# Edits to a nanobody directed at a phage head-tail adaptor

The target was a phage head-tail adaptor from Staphylococcaceae, possibly a single domain of that protein.

Target sequence: MAYHFNSRIEIIKEVEGDDDFLPGGGGTVDKTIAKPWADVRTIKGSEYADLGTTVNEYPIRFIIRYREGIENAHFVKYGKRKYNIKSVTNDNGRNQTLTIFAISKFM

Starting nanobody, numbered sequentially along the chain: QVQLVESGGGLVQVGGSLRLSCVVSGSISGLGVMGWYRQAPGKRREMVADIFDDGSTDYAGSVKGRFTISRDNAKKTSYLQMNNVKPEDTGVYYCRLDGVKSYWGQGTQVTVSS

Predicted starting complex, target first:
Amino acid sequence: MAYHFNSRIEIIKEVEGDDDFLPGGGGTVDKTIAKPWADVRTIKGSEYADLGTTVNEYPIRFIIRYREGIENAHFVKYGKRKYNIKSVTNDNGRNQTLTIFAISKFM
Amino acid sequence: QVQLVESGGGLVQVGGSLRLSCVVSGSISGLGVMGWYRQAPGKRREMVADIFDDGSTDYAGSVKGRFTISRDNAKKTSYLQMNNVKPEDTGVYYCRLDGVKSYWGQGTQVTVSS
């Protein structure tokens, strides 16, 4: 089970903007809280067998080295997409790697 | 109860240098991202620099090459070294901690004079 942590991803927390700081004031803004290296595992083409479907989601898995502080309320920014985290799994419970399952919608 | 306390602000001449410090006190699980923001009179508060727990950094374009952020996790402290300061660097500088929760310091005034 060899991992290749060769892709940089960003872990994003949405924070409240305010009138005095952060772009987007008055709403929520994205704040990067970590920039780990990941093995990015895209979903197989067979799971997208019908590209003409009404499904408009891009599921993806990110495997990173174990760390604390990543929660389902966070997001992953990778490439030009922002993915909603659906689960964070401590692989084998041994604090070695995390598997992040995440989904982005079509733009 | 987490508190962030800035120090090191003051008056500095154009082209000079100043070092700001931010000490995190209180009980916290992991430090997360330590950052510096600033607010000039009449402007929105802007990001100046972030340092992540792995030591990587991000800077605002206006300060790249002049400012350096660093951290000492044992002392729960971040530093902002400001070199070759310009009048547009004048403002209140705030440290920020982004972990499970986010926290602001009270701010320290930096005034760049000619």

All structures and effects described here were predicted by computation, and none was measured in an experiment.

## 1. S56→F

The first variant carried S56→F in CDR2 of the nanobody, where the serine formed a hydrogen bond with R8 on a strand of the target. It ranked worse than the starting design and could not be placed on the target with confidence. Phenylalanine lacks the hydroxyl that accepted a hydrogen bond from arginine, and its ring may have been too bulky for the site. The starting sequence remained the working design.

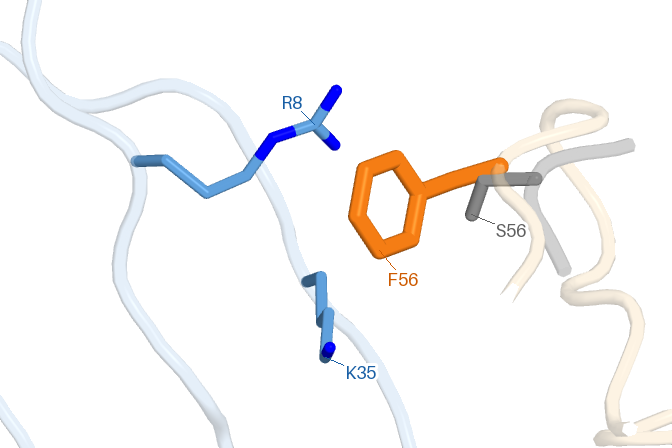
S56→F with target residues R8 and K35, showing the old side chain in gray, the new one in orange and the target's residues in blue. These views use one predicted model apiece and draw its polar contacts as dashes; the text goes by what most predictions agree on, which may be fewer bonds.

## 2. D54→E

D54, also in CDR2, made a salt bridge with the target's R8. The edit D54→E was predicted to be harmless but of no clear benefit, and it was not kept.

The glutamate retained the bridge, packed against target K35 and formed a hydrogen bond to that residue's backbone. Nanobody L31 also gained contact with target I33, A34 and R67, while S56 lost its hydrogen bond to R8. The gains and the loss may have roughly cancelled.

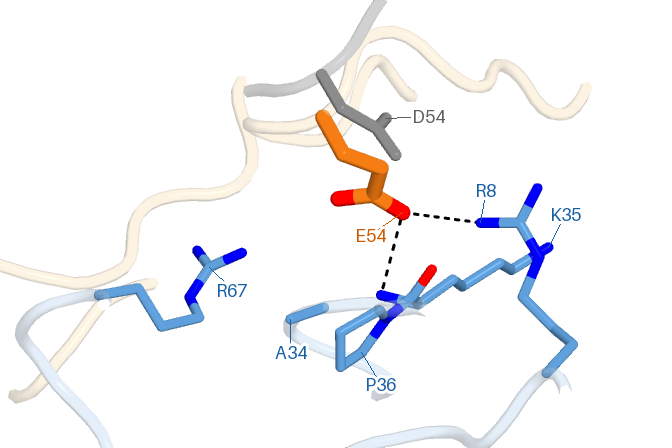
D54→E with target residues R8, A34, K35, P36 and R67.

## 3. S56→D/V100→Y

This variant combined S56→D, at the serine bonded to target R8, with V100→Y in CDR3, where the valine's backbone formed a hydrogen bond with target K13. The pair was predicted to destabilize the complex, and no reliable binding geometry emerged. An aspartate is a natural partner for arginine, whereas a tyrosine needs much more room than valine, so crowding in CDR3 was one possible cause. The variant did not separate the two edits, and neither was retained.

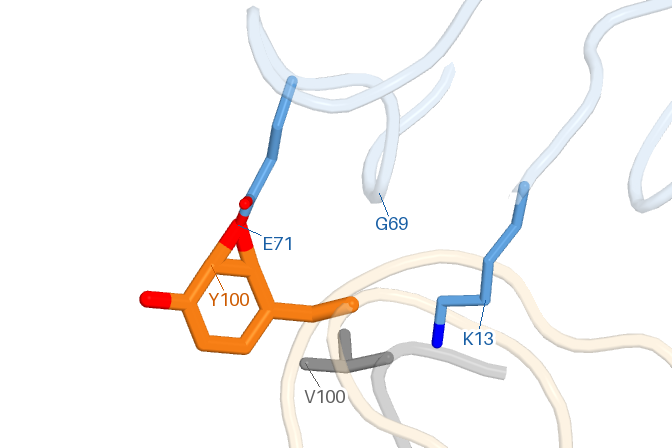
V100→Y with target residues K13, G69 and E71.

## 4. V33→A

In CDR1, the nanobody's V33 packed against I33 on a target strand. With V33→A the variant ranked better, and it became the working design.

Alanine still touched I33, and the only contact lost was between nanobody F52 and target A34. The contacts did not explain the improvement, although a smaller, unbranched side chain may have fitted more easily against the strand.

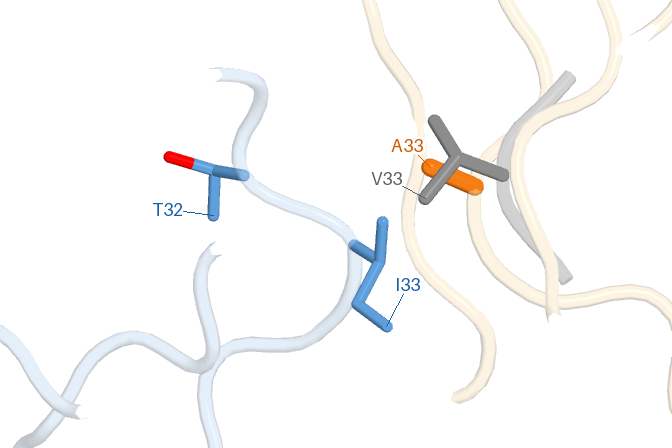
V33→A with target residues T32 and I33.

## 5. D54→L

The edit D54→L was made at the CDR2 aspartate that paired with target R8. It was predicted to be very harmful, leaving the position of the nanobody uncertain, and was discarded. Leucine resembles aspartate in shape but has neither charge nor hydrogen-bonding groups on its side chain. The likely problem was a hydrocarbon placed where the target's basic residues favored a carboxylate.

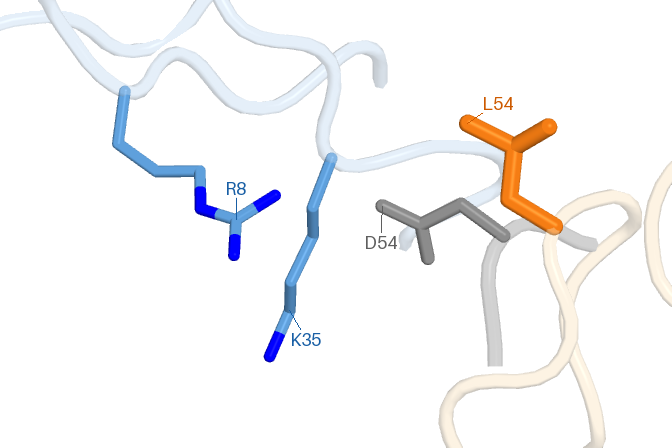
D54→L with target residues R8 and K35.

## 6. D54→E

D54→E was tested again, now in the presence of A33, with the aspartate still bridging to target R8. This time the edit was predicted to stabilize the complex, and it was carried forward.

As in variant 2, the glutamate kept the salt bridge and reached both the side of target K35 and its backbone. Here, however, the hydrogen bond from nanobody S56 to R8 survived. The extra methylene probably extended the reach of the acid at no cost to its neighbor. The comparison suggested that even a conservative edit can depend on the surrounding sequence.

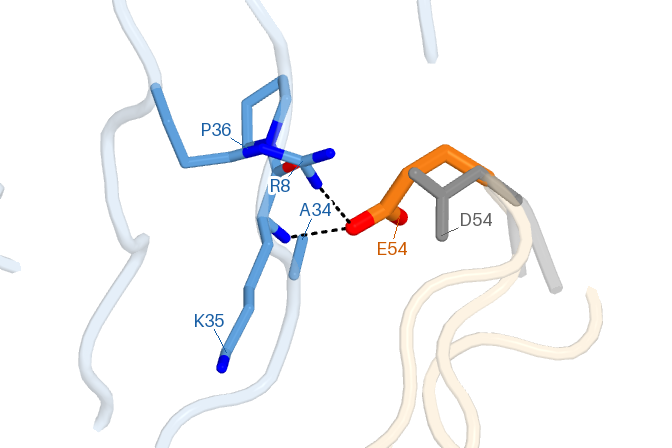
D54→E with target residues R8, A34, K35 and P36.

## 7. F52→S/D53→F

Two adjacent CDR2 residues were changed in F52→S/D53→F. F52 lay against target T32, I33 and K35, and D53 formed a salt bridge with R67 in a target loop. The variant ranked far worse, had no dependable pose and was rejected. It gave up both a broad aromatic packing surface and a charge pair, and a ring one position along apparently could not make up for them. The share of each edit remained unknown.

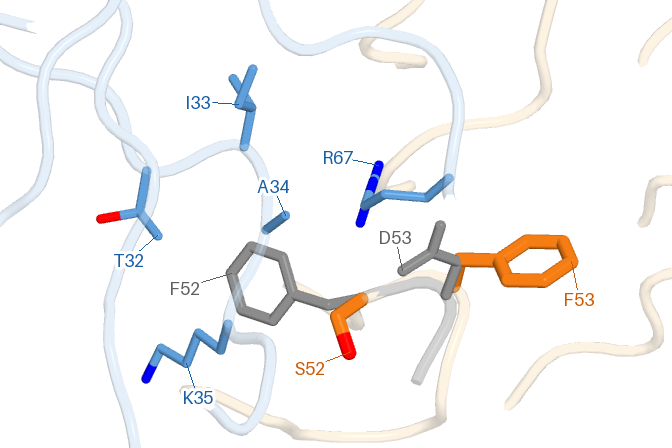
F52→S/D53→F laid onto the pose of the earlier design, with target residues T32, I33, A34, K35 and R67.

## 8. G99→Y/V100→S

The edits G99→Y/V100→S lay in CDR3, where G99 by now only grazed target K13 and V100 bonded to it through the backbone. The ranking was essentially unchanged, so the working design stayed as it was.

Y99 formed a hydrogen bond with target E68 and packed against E68 and G69. S100 kept the bond to K13, as a main-chain interaction can when the side chain changes. Meanwhile, framework residue R45 lost a backbone hydrogen bond with target D20, which may have offset the new contacts.

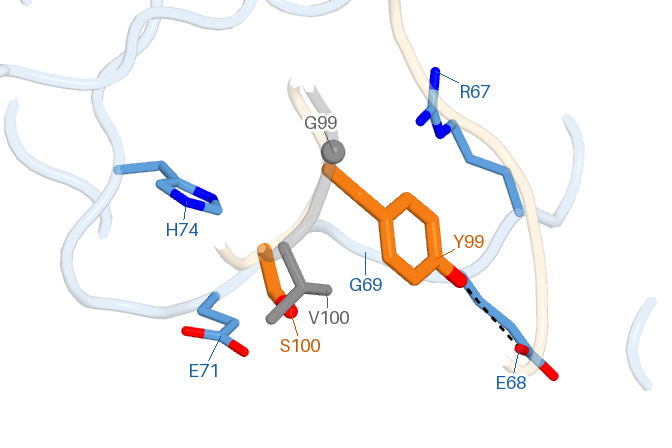
G99→Y/V100→S with target residues R67, E68, G69, E71 and H74.

## 9. E54→Y

E54→Y replaced the glutamate that bridged to target R8 and contacted K35. A large destabilization was predicted, with no well-defined arrangement of the two proteins, and E54 was retained. Tyrosine can form hydrogen bonds, but it is neutral and bulky. Taken with the leucine of variant 5, the result suggested that this position needed negative charge.

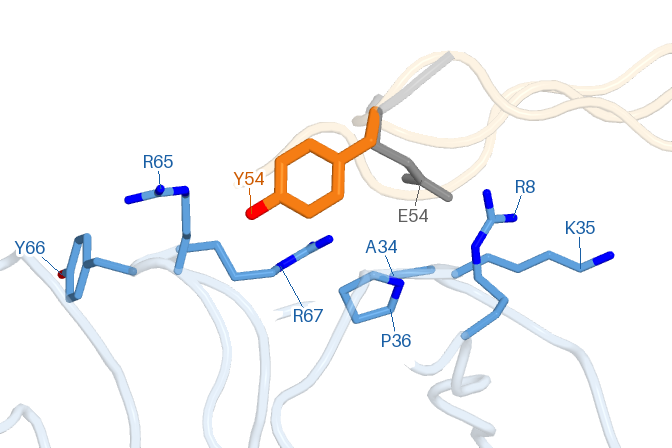
E54→Y with target residues R8, A34, K35, P36, R65, Y66 and R67.

## 10. A33→E

The nanobody's A33, which rested on target I33, was changed by A33→E. This variant ranked far below the working design and was dropped, its mode of binding unresolved. Although target K31 was nearby, glutamate would probably have pressed a longer, charged side chain against the isoleucine. The order of alanine, then valine, then glutamate was consistent with a tight, nonpolar site.

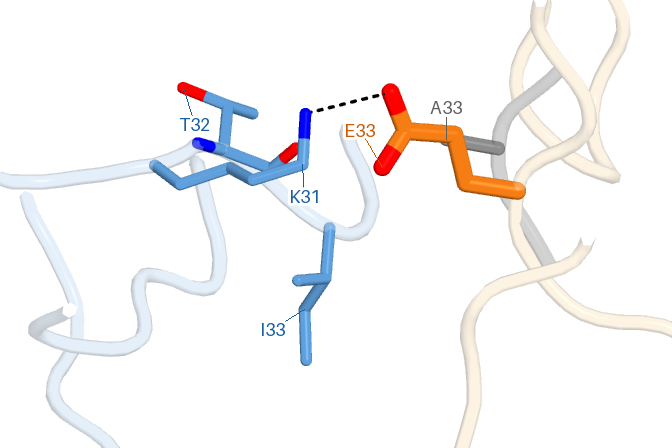
A33→E with target residues K31, T32 and I33.

## 11. F52→W/D98→G

F52→W/D98→G altered the CDR2 ring lying on target T32, I33 and K35, along with the CDR3 aspartate that packed on target K31 and formed a salt bridge with it. Together the edits were predicted to be strongly harmful, and neither was adopted. The model offered no trustworthy pose to inspect. Tryptophan may have overfilled the space along the strand, while glycine removed a charge partner for K31 and may have loosened CDR3. Either edit could have been responsible.

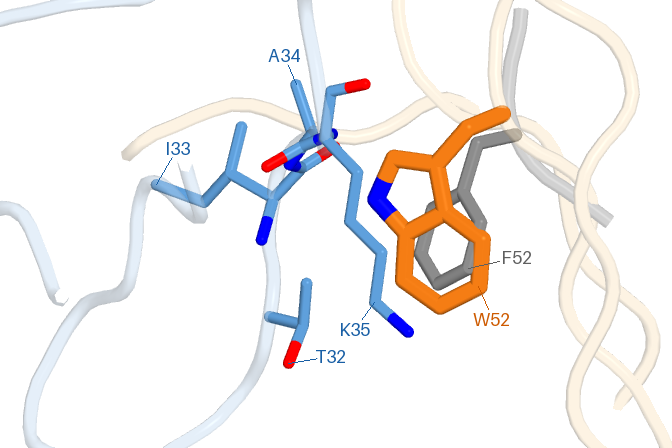
F52→W with target residues T32, I33, A34 and K35.

## 12. S56→D/V100→A

In S56→D/V100→A, the residues replaced were again the serine bonded to target R8 and the valine whose backbone bonded to target K13. The combination was predicted to be helpful and became the working design.

D56 formed a salt bridge with R8 and packed against target K35. Nanobody E54 left R8, bridged to target R67 and touched P36, while D53 lost its own bridge to R67. A100 kept the backbone bond to K13 and packed on target G69.

A charged partner for R8 and a closer fit of CDR3 were both plausible contributors, and neither edit could be credited alone. The result did make tyrosine the likelier cause of the decline in variant 3, although positions 33 and 54 had changed since then.

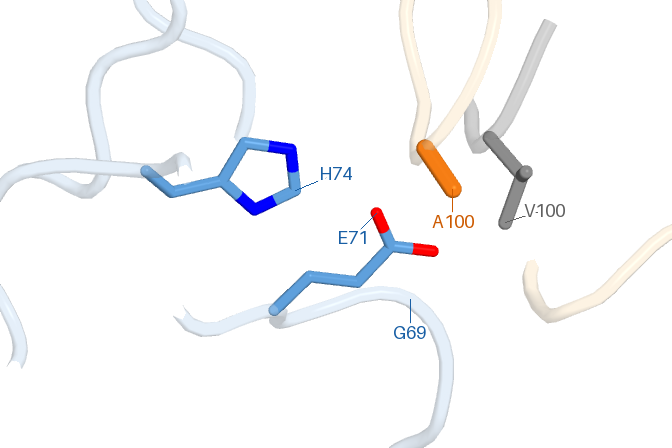
V100→A with target residues G69, E71 and H74.

## 13. G32→L

G32 in CDR1 made only marginal contact with target I33 and R67. The variant carrying G32→L ranked better and took over as the working design.

The leucine packed against target I33, R67 and G69, probably filling space between the strand and the loop that glycine had left empty. Nanobody D53 regained its salt bridge with R67, while E54 lost contact with R67 and P36. Framework residue Y37 went from hydrogen bonding with target K31 to packing against it, and R96 in CDR3 came close to the like-charged target K13. The added nonpolar packing seemed to outweigh any such costs.

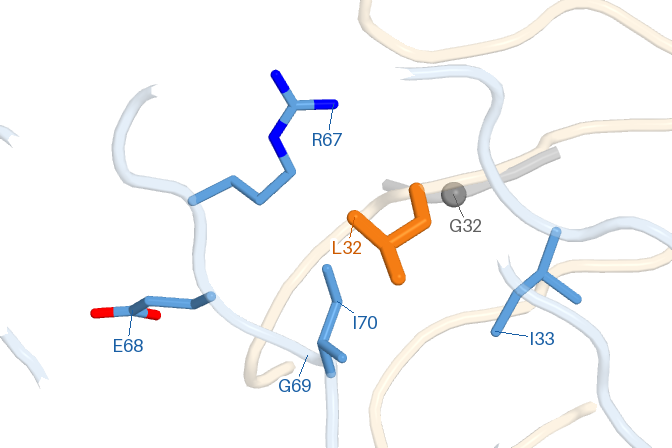
G32→L with target residues I33, R67, E68, G69 and I70.

## 14. D50→H

D50 in CDR2 formed a salt bridge with target K31. The edit D50→H was predicted to destabilize the complex severely and was not kept.

Histidine still made a hydrogen bond with K31, and nanobody Y37 switched back from packing to hydrogen bonding with the same lysine. These neutral interactions apparently could not replace the charge pair, perhaps because the nanobody's own positive R96 also lay close to K31.

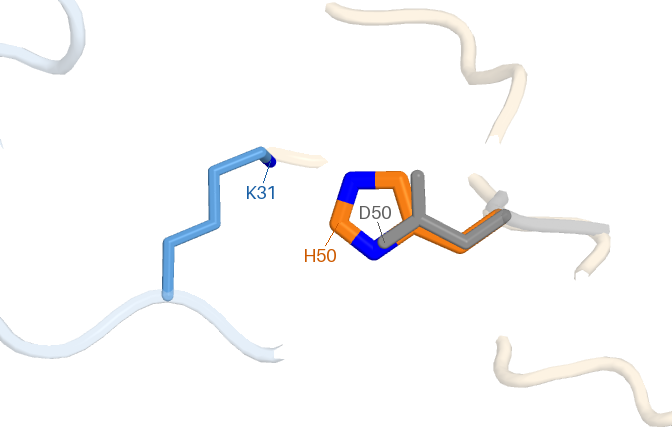
D50→H with target residue K31.

## 15. D53→Q

D53→Q changed the CDR2 aspartate that was paired with target R67. The variant ranked worse, and D53 stayed in the working design.

Glutamine made little contact with R67, and nanobody E54 formed a salt bridge with the arginine instead. That exchange did not fully compensate, which suggested that two neighboring acids suited this basic surface better than one.

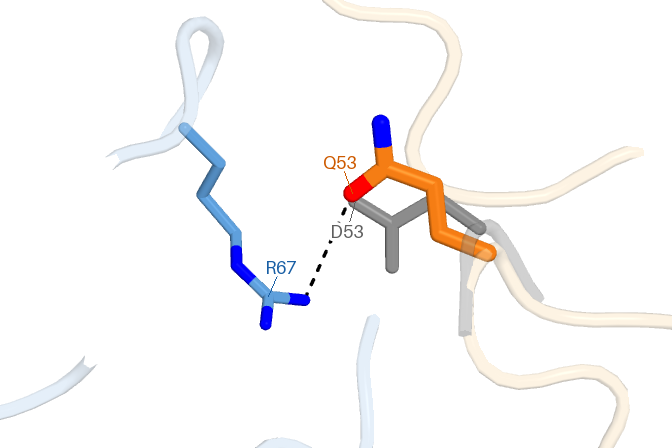
D53→Q with target residue R67.

## 16. T57→A

T57→A was made in CDR2, at a threonine with no persistent contact with the target. The edit was predicted to be harmless, without improving the ranking, and was not carried forward. Alanine made no lasting contact either, so this side chain probably contributed little to the interface.

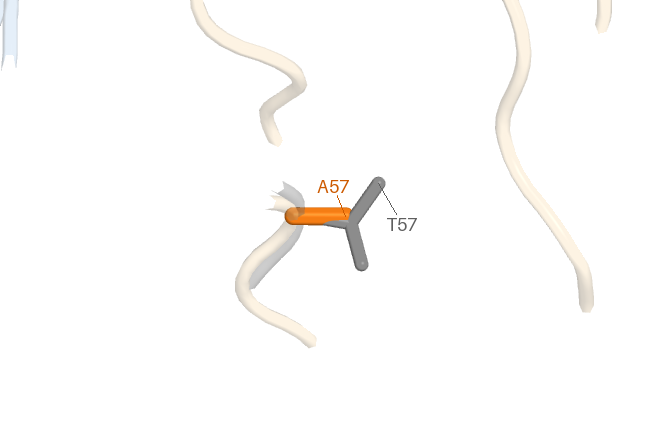
T57→A, with no target residue near enough to be drawn.

## Final design and the target's preferences

The best design overall was variant 13, which carried G32→L/V33→A/D54→E/S56→D/V100→A. It ranked far better than the starting design, although its interface was predicted with only moderate confidence.

Final sequence: QVQLVESGGGLVQVGGSLRLSCVVSGSISGLLAMGWYRQAPGKRREMVADIFDEGDTDYAGSVKGRFTISRDNAKKTSYLQMNNVKPEDTGVYYCRLDGAKSYWGQGTQVTVSS

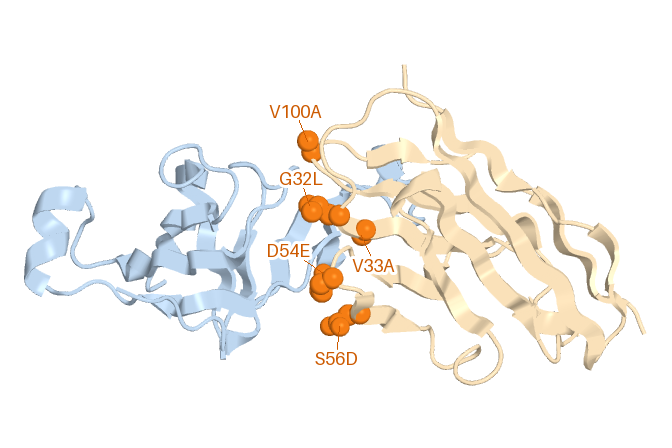
The final complex, with the target in pale blue, the nanobody in pale orange and the side chains that differ from the start as orange spheres.

The predictions favored acidic side chains facing the target's lysines and arginines. In the final model, nanobody D50 and D98 paired with target K31, D53 with R67, D56 with R8 and D58 with K35, while E54 packed on K35 and bonded to its backbone. The evidence for charge was clearest at positions 50, 53 and 54, where single neutral replacements all ranked worse.

Around target I33, the predictions favored nonpolar side chains of the appropriate size: leucine at nanobody position 32 and alanine at 33. F52 covered the target from T32 to K35, but it was only ever replaced alongside another edit. At position 100, small residues were accommodated, and the final alanine lay against target E71 with its backbone bonded to G69. Nanobody S102 bonded to target K13, and framework residues packed on target K31 (Y37), F21 (R45 and W104) and P23 (R44). Of these supporting residues, none was varied.

The changes that the predictions disfavored were neutralizing the acids at 50, 53 or 54, placing glutamate at 33 and introducing phenylalanine at 56. Less certainly, they also argued against replacing F52 or D98 and against a large ring at position 100.